# An antibody Fv against a Deinococcus head-tail adaptor protein

The target was a head-tail adaptor protein from Deinococcus, possibly a single domain of it. The site was a short helical stretch, together with the loop leading into it and a few nearby strand residues. All structures and binding effects described here were computed rather than measured, and may be mistaken.

Target sequence: MTSVATVIDLVPGAVGVLGEPTAPSWAPREGTLPCASFPISRQGLERAQLLKVTATREVFLNPIPLNPSTTRLNVDGTTYAVKDSREWPQVTVVLAEEVN

Starting Fv, heavy and light chains: VH: EVKLHQSGAELVNPGASVKISCKAPGYTSEIYYIEWVKQRPGHGLEWIGEINNQNGETNYNEKFKDKATFTADTSSNTAYMQLSSLTSDDSAVYYCAKGSFDYWGQGTTVTVSS VL: DIELTQSPSSMYASLGERVTITCKASQDVDILLNWFQQKPGKSPKTLIYHASKLMDGVPSRFSGSGSGQDYSLIISSLEFEDMGIYYCLQSDDDPVTFGGGTKLELK

A model of the two together, with the target as the first chain:
Amino acid sequence: MTSVATVIDLVPGAVGVLGEPTAPSWAPREGTLPCASFPISRQGLERAQLLKVTATREVFLNPIPLNPSTTRLNVDGTTYAVKDSREWPQVTVVLAEEVN
Amino acid sequence: EVKLHQSGAELVNPGASVKISCKAPGYTSEIYYIEWVKQRPGHGLEWIGEINNQNGETNYNEKFKDKATFTADTSSNTAYMQLSSLTSDDSAVYYCAKGSFDYWGQGTTVTVSS
Amino acid sequence: DIELTQSPSSMYASLGERVTITCKASQDVDILLNWFQQKPGKSPKTLIYHASKLMDGVPSRFSGSGSGQDYSLIISSLEFEDMGIYYCLQSDDDPVTFGGGTKLELK
Repeated sequence: MTSVATVIDLVPGAVGVLGEPTAPSWAPREGTLPCASFPISRQGLERAQLLKVTATREVFLNPIPLNPSTTRLNVDGTTYAVKDSREWPQVTVVLAEEVN
Repeated sequence: EVKLHQSGAELVNPGASVKISCKAPGYTSEIYYIEWVKQRPGHGLEWIGEINNQNGETNYNEKFKDKATFTADTSSNTAYMQLSSLTSDDSAVYYCAKGSFDYWGQGTTVTVSS
Repeated sequence: DIELTQSPSSMYASLGERVTITCKASQDVDILLNWFQQKPGKSPKTLIYHASKLMDGVPSRFSGSGSGQDYSLIISSLEFEDMGIYYCLQSDDDPVTFGGGTKLELK
């Protein structure tokens, strides 16, 4: 476990001074989490194909709930979209792809 | 339609080495694995291992870790398997396959002379 | 290692007959099971991936089903070109393993 991750959440936009809605933004959570990041395995590619998503990395974290639609991860300075998050009793496994 | 192209048949002496190539057609930017499989009568099909075409990362079946060595050349979209210290037990047809075994090569027959 | 047991090991069937071949895994392989055909002297040709998905160019008379440990390949109406050996393989857990094959011959 030689990598660190920061969870980045999509935060709803505030209401403007005139009552209008404003755009949501991506905000990092405080702190870092230990993780292991690897190029996607054959098994990971199979699961991405089943889910009809693209992914280039697998990231392993201590158990944590992550919602792909509202979560990104920054791992060692690189920001990834969360394409899938599977929770196991001892680990969360993320299929990830670099945000461009 | 999509076919992997393997190098030709090999007749080799015991104790020698052989290197088999497997060229995948198509896009070189795609991440995939090349799988290697051994087939001979009485032993069925055996998975030798795999190599990631992009970063060269390998995963070997424990049975073959001292027999096979995988390499890849991403610029030519070609994977290689070297078999070392050949014996008669290594005489077989060797296949490569792409990804989750969607596509197979034509096979390479290796014959180790007695 | 995950053992794949195919049944039957060989069979004879008539043209137009419905053929069913089974593959039982020693543990759940989560539909990561392929079926391929091999004719004498030829390379394998994948027919079905992810248990039930047909490869492009494979005739629609072929279908696959199953989940967990139990999988089937079905040929709805046998044709002459379907003679050969059929194998299952699982790619869920390493090492990748193969069934023993089912030889399909014309009656």

Numbering runs sequentially along each chain and follows no antibody scheme. Binder residues are labelled heavy or light; all others belong to the target.

The helix presented Arg42, Gln43, Leu45, Glu46, Arg47, Gln49 and Leu50. Ile40 and Ser41 lay in the loop, and Pro39, Thr56 and Arg86 in strands. In the starting model, heavy Glu35, heavy Glu50 and light Asp94 formed salt bridges with Arg42, while light Asp30 and light Asp92 paired with Arg47. Each mutant was compared with its parent, the best design up to that point, which was initially the starting Fv.

## The loop and the start of the helix

The first mutant changed heavy tyrosine 33 to tryptophan. This CDR-H1 tyrosine lay against Ser41, Arg42 and Leu45 and made a hydrogen bond to the backbone of Ile40. Predicted affinity fell sharply. The mutant could not be placed reliably on the target, so its contacts were unknown, but the larger indole may have been a poor fit where the loop meets the helix.

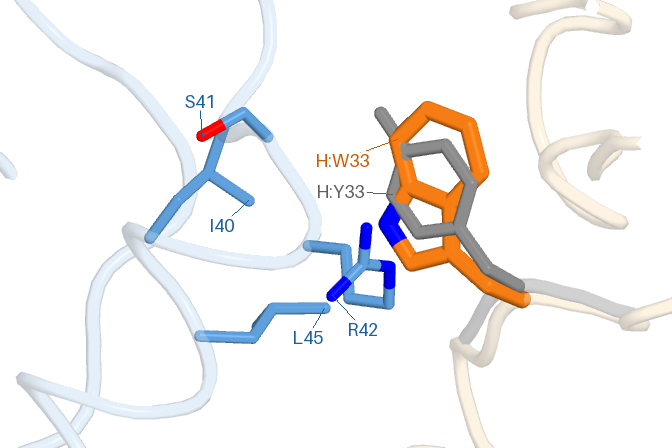
Heavy tyrosine 33 to tryptophan, overlaid on the parent's pose near Ile40, Ser41, Arg42 and Leu45, with the old side chain gray, the new one orange and target residues blue. In every panel, a dashed line is a polar contact in that particular model; a bond that most other predictions lack is treated as absent in the text.

Next came heavy tyrosine 33 to serine, together with light histidine 50 to glutamine. The histidine, in CDR-L2, hydrogen-bonded to Glu46 and rested on Gln49 and Leu50. The pair was computed to be strongly unfavorable, and no dependable binding mode emerged. Serine would leave most of the tyrosine's space empty, and glutamine lacks the histidine's flat ring, but the two effects could not be separated.

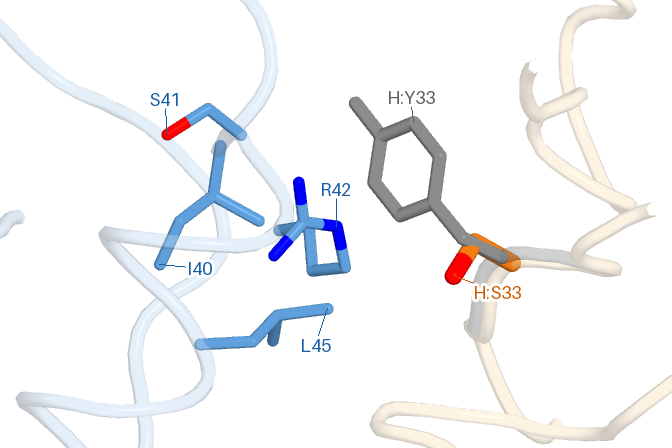
Heavy tyrosine 33 to serine, superimposed on the parent's pose beside Ile40, Ser41, Arg42 and Leu45.

## CDR-H3 and the surface around Glu46

Heavy serine 100, which touched Glu46 and hydrogen-bonded to it, was changed to phenylalanine. By the model, this mutant was less likely to bind. Its position on the target was uncertain, leaving no contacts to explain the result. In this parent, the ring apparently did not make up for the polar group it replaced.

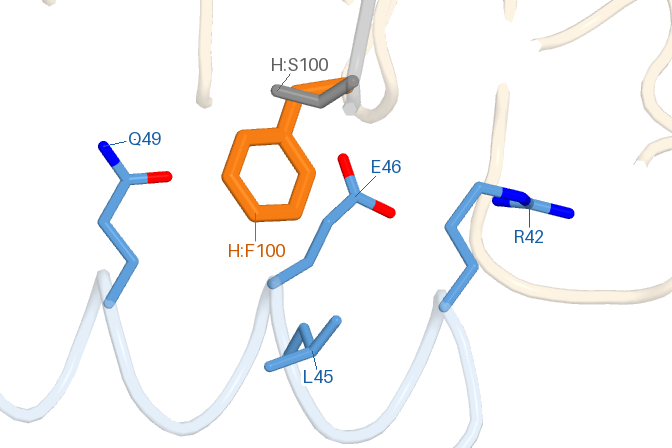
Heavy serine 100 to phenylalanine, shown with Arg42, Leu45, Glu46 and Gln49.

Further along CDR-H3, heavy aspartate 102 was changed to arginine. The aspartate had made no persistent contact with the target. The replacement was predicted to stabilize the complex, and this mutant became the parent. Heavy Arg102 formed a salt bridge with Glu46 and a hydrogen bond to Gln49, while heavy Ser100 gave up its hydrogen bond to Glu46 and came against Arg42. The gain probably came from exchanging a short acidic side chain near Glu46 for a long basic one that could reach it.

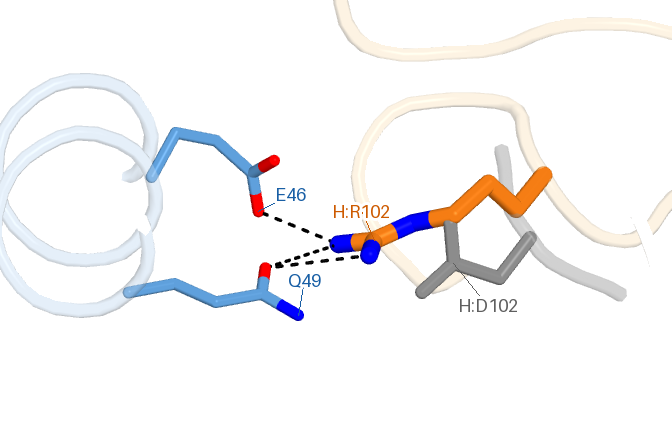
Heavy aspartate 102 to arginine, shown with Glu46 and Gln49.

The following mutant combined heavy serine 100 to isoleucine with light leucine 32 to valine. The serine now lay against Arg42 and Glu46, and the CDR-L1 leucine also contacted Glu46. The combination was predicted to destabilize the complex severely and gave no trustworthy pose. Both new side chains branch close to the backbone, which could have disturbed the fit around Glu46, though either might have been responsible.

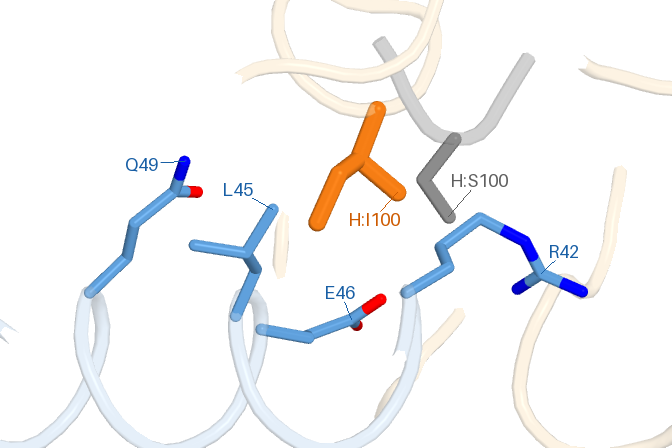
Heavy serine 100 to isoleucine, with Arg42, Leu45, Glu46 and Gln49 drawn.

## Heavy-chain contacts along the loop and helix

Heavy tyrosine 33, still covering Ser41, Arg42 and Leu45 and bonded to the Ile40 backbone, was then changed to valine. There was a large drop in predicted affinity, and the model settled on no convincing arrangement. Hydrophobic character alone seemed insufficient here, perhaps because valine is too short to span the surface that the ring had covered.

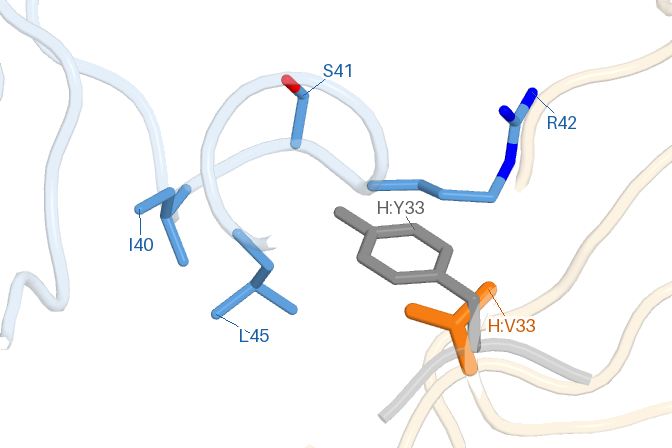
Heavy tyrosine 33 to valine, laid onto the parent's pose with Ile40, Ser41, Arg42 and Leu45.

Another mutant paired heavy serine 100 to arginine with heavy arginine 102 to threonine. The serine had touched Arg42 and Glu46, and the arginine had engaged Glu46 and Gln49. This mutant was far less likely to bind, by the model, and its orientation was unresolved. Moving the positive charge to heavy position 100 may have put it too close to Arg42, but the simultaneous removal of the Glu46 salt bridge left the cause open.

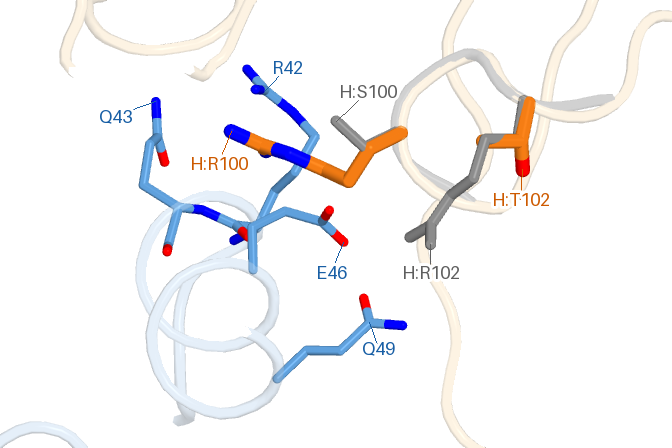
Heavy serine 100 to arginine and heavy arginine 102 to threonine, overlaid on the parent's pose near Arg42, Gln43, Glu46 and Gln49.

Heavy asparagine 52 to leucine was tried with heavy serine 100 to threonine. The CDR-H2 asparagine only grazed Ile40, while the serine sat against Arg42 and Glu46. Predicted affinity was essentially unchanged, and the parent was kept. The leucine brushed Pro39 and Ile40, and the threonine retained the serine's contacts and added a hydrogen bond to Glu46. Light Ile31, however, lost contact with Leu50, so small gains and losses may have cancelled.

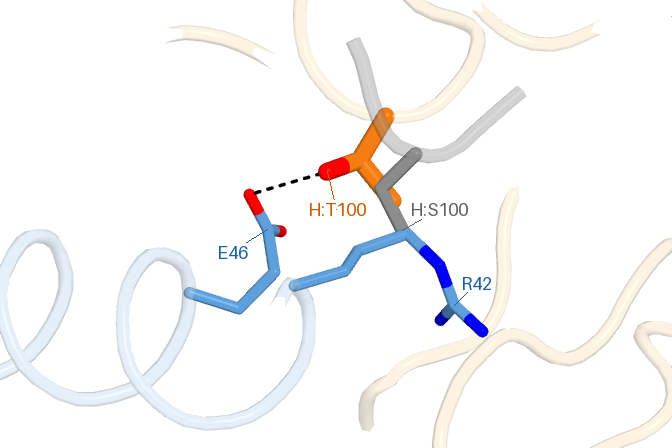
Heavy serine 100 to threonine, shown with Arg42 and Glu46.

Heavy tyrosine 33 to valine was then combined with light leucine 32 to glutamate, altering both the ring over Ser41, Arg42 and Leu45 and the leucine against Glu46. The result was computed to be highly unfavorable, with no credible pose. A carboxylate beside Glu46 would be expected to repel it, but the valine alone had already caused a large predicted loss, so this mutant said little about the glutamate.

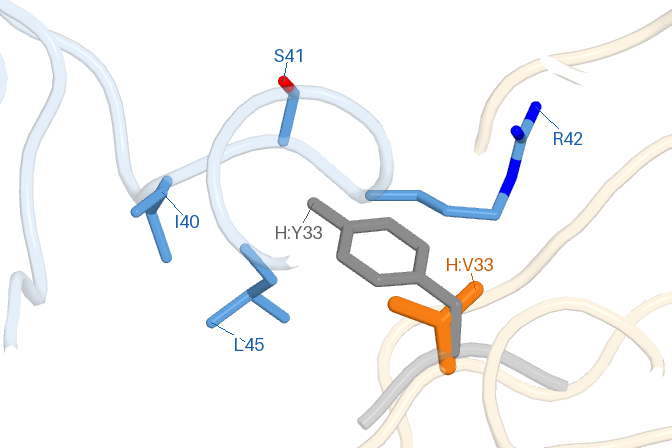
Heavy tyrosine 33 to valine, superimposed on the parent's pose near Ile40, Ser41, Arg42 and Leu45.

The next mutant carried heavy tyrosine 33 to phenylalanine and heavy serine 100 to phenylalanine. The tyrosine had contacted Ser41, Arg42, Leu45 and the Ile40 backbone, and the serine Arg42 and Glu46. Predicted affinity rose, and both replacements joined heavy Arg102 in the new parent.

Heavy Phe33 kept the tyrosine's packing without its hydrogen bond, and heavy Phe100 spread across Arg42, Leu45, Glu46 and Gln49. Heavy Ile31 gained contact with Leu45, heavy Glu57 with Pro39, and light His50 nestled against Glu46. Heavy Arg102 lost both its salt bridge and its hydrogen bond. Broader burial of Leu45 and the aliphatic parts of its neighbors plausibly outweighed those polar losses. Neither phenylalanine could be credited alone. Heavy Phe100 had been computed to be unfavorable in the starting Fv, so its effect probably depended on heavy Phe33, heavy Arg102 or both.

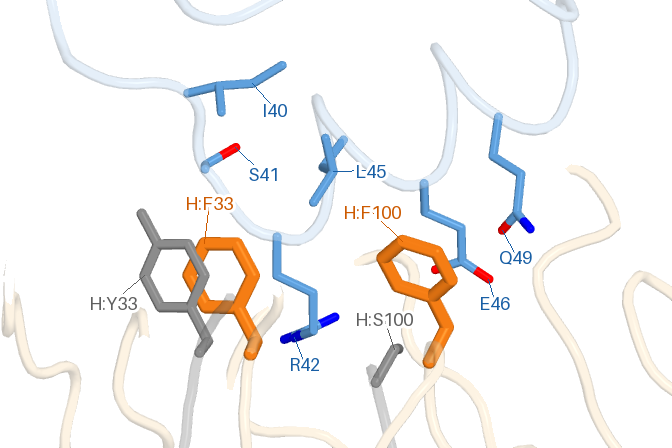
Heavy tyrosine 33 and heavy serine 100, each changed to phenylalanine, shown with Ile40, Ser41, Arg42, Leu45, Glu46 and Gln49.

## The acidic residues facing Arg47 and Arg42

In CDR-L3, light aspartate 92, a salt-bridge partner of Arg47, was changed to asparagine. The replacement was computed to be about neutral and was not carried forward. The asparagine hydrogen-bonded to Arg47 instead. A neutral partner apparently sufficed, perhaps because light Asp30 still supplied a negative charge to the same arginine.

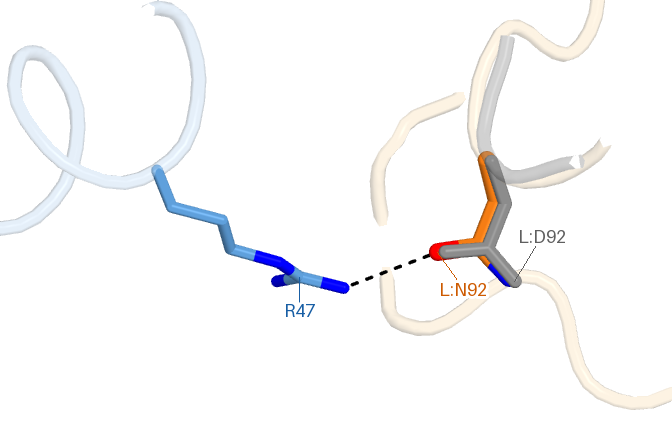
Light aspartate 92 to asparagine, shown with Arg47.

Heavy glutamate 35 to aspartate was paired with light valine 96 to leucine. The glutamate formed a salt bridge with Arg42, which the valine only just reached. Together they were predicted to destabilize the complex greatly, and the Fv had no well-defined placement. Aspartate keeps the charge but has less reach, and leucine adds bulk near the same arginine. Either could have spoiled a closely fitted pocket.

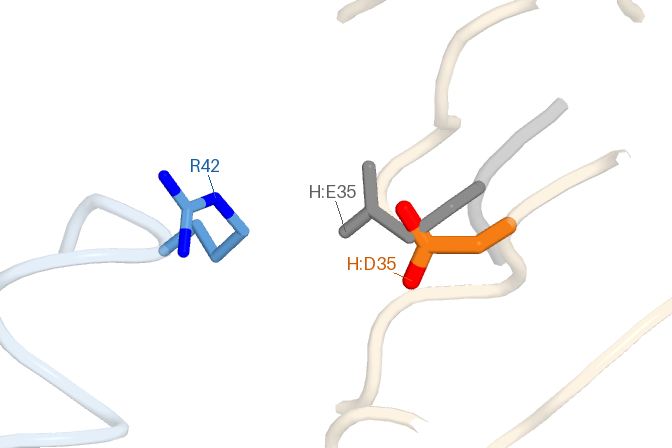
Heavy glutamate 35 to aspartate, shown with Arg42.

## The rim and the light-chain loops

Heavy asparagine 55, in glancing contact with Pro39 from CDR-H2, was changed to histidine. Predicted affinity fell. The histidine made no lasting contact with the target, and losing so faint an interaction did not readily explain the decline.

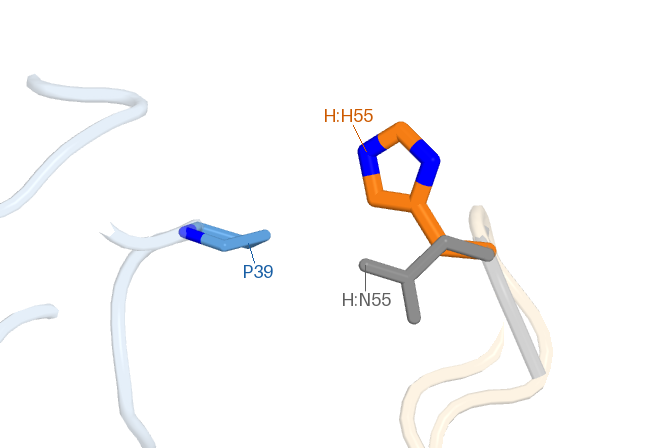
Heavy asparagine 55 to histidine, shown with Pro39.

Heavy arginine 102, by now only skimming Gln49, was changed to threonine. The mutant was about as likely to bind as its parent, by the model, so the arginine stayed. Threonine did not engage the target, and the contacts of heavy Ile31 with Leu45 and light Asp92 with Arg47 also lapsed. With both phenylalanines present, the arginine seemed to have become largely dispensable.

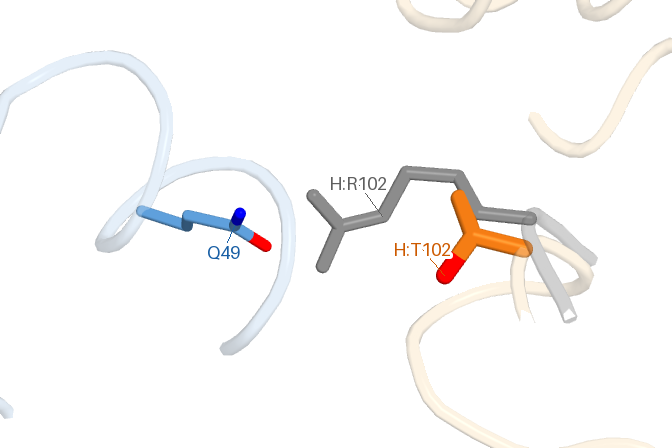
Heavy arginine 102 to threonine, shown with Gln49.

Light leucine 32 to tryptophan was combined with light aspartate 94 to serine. The leucine rested on Glu46, while the aspartate formed a salt bridge with Arg42 and a hydrogen bond to Gln43. Predicted affinity dropped steeply, and no reliable complex was obtained. The indole may have crowded the helix, or the loss of an acidic partner may have left Arg42 poorly compensated.

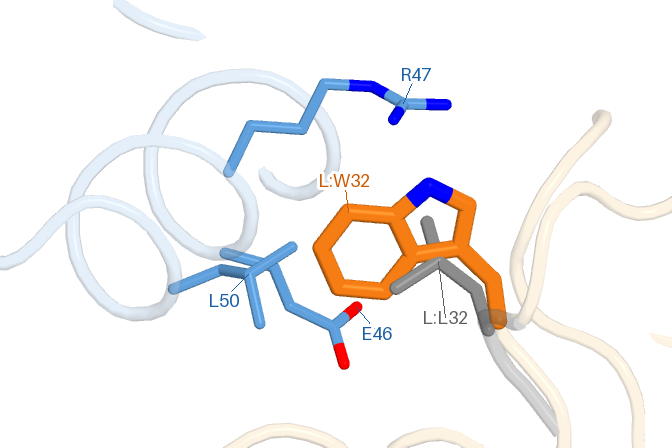
Light leucine 32 to tryptophan, laid onto the parent's pose with Glu46, Arg47 and Leu50.

## The resulting interface

The best design overall carried heavy tyrosine 33 to phenylalanine, heavy serine 100 to phenylalanine and heavy aspartate 102 to arginine, with the light chain unchanged. Its predicted affinity was far above that of the starting Fv, although its interface was modelled with only moderate confidence.

Final Fv: VH: EVKLHQSGAELVNPGASVKISCKAPGYTSEIYFIEWVKQRPGHGLEWIGEINNQNGETNYNEKFKDKATFTADTSSNTAYMQLSSLTSDDSAVYYCAKGFFRYWGQGTTVTVSS VL: DIELTQSPSSMYASLGERVTITCKASQDVDILLNWFQQKPGKSPKTLIYHASKLMDGVPSRFSGSGSGQDYSLIISSLEFEDMGIYYCLQSDDDPVTFGGGTKLELK

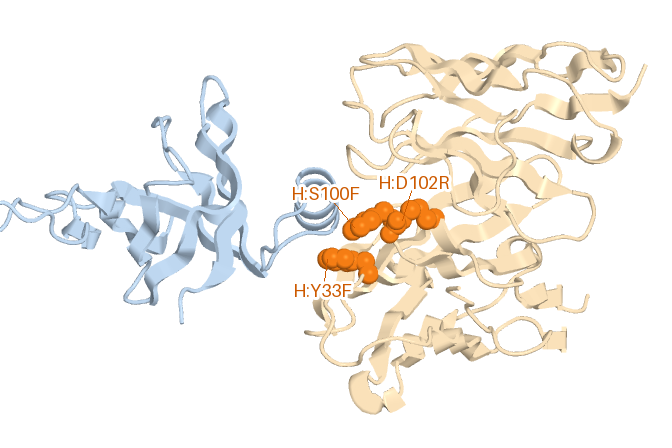
The whole final complex, with the target pale blue, the binder pale orange and the side chains that differ from the start as orange spheres.

The predictions favored a binder that surrounded Arg42 with carboxylates, from heavy Glu35, heavy Glu50 and light Asp94, and covered the adjoining surface around Leu45 with aromatic rings. Heavy position 33 suited a six-membered ring, whose hydroxyl was dispensable when heavy Phe100 was present. Heavy position 100 accepted serine or threonine, while phenylalanine was favored there only in the design that also had heavy Phe33 and Arg102.

Along the helix, the favored design kept light Leu32 and His50 against Glu46, and light Ile31 against Leu50. Arg47 was met by light Asp30, which also reached Arg86, and by either aspartate or asparagine at light position 92. At heavy position 102, arginine was preferred to aspartate, though threonine did as well once the rings were in place.

The predictions argued most clearly against tryptophan or small side chains at heavy position 33, and also against histidine at heavy position 55. They suggested caution with isoleucine or arginine at heavy position 100, with replacing light Leu32 or His50, and with shortening or removing the acids around Arg42, although those replacements were only ever tested in combination with others.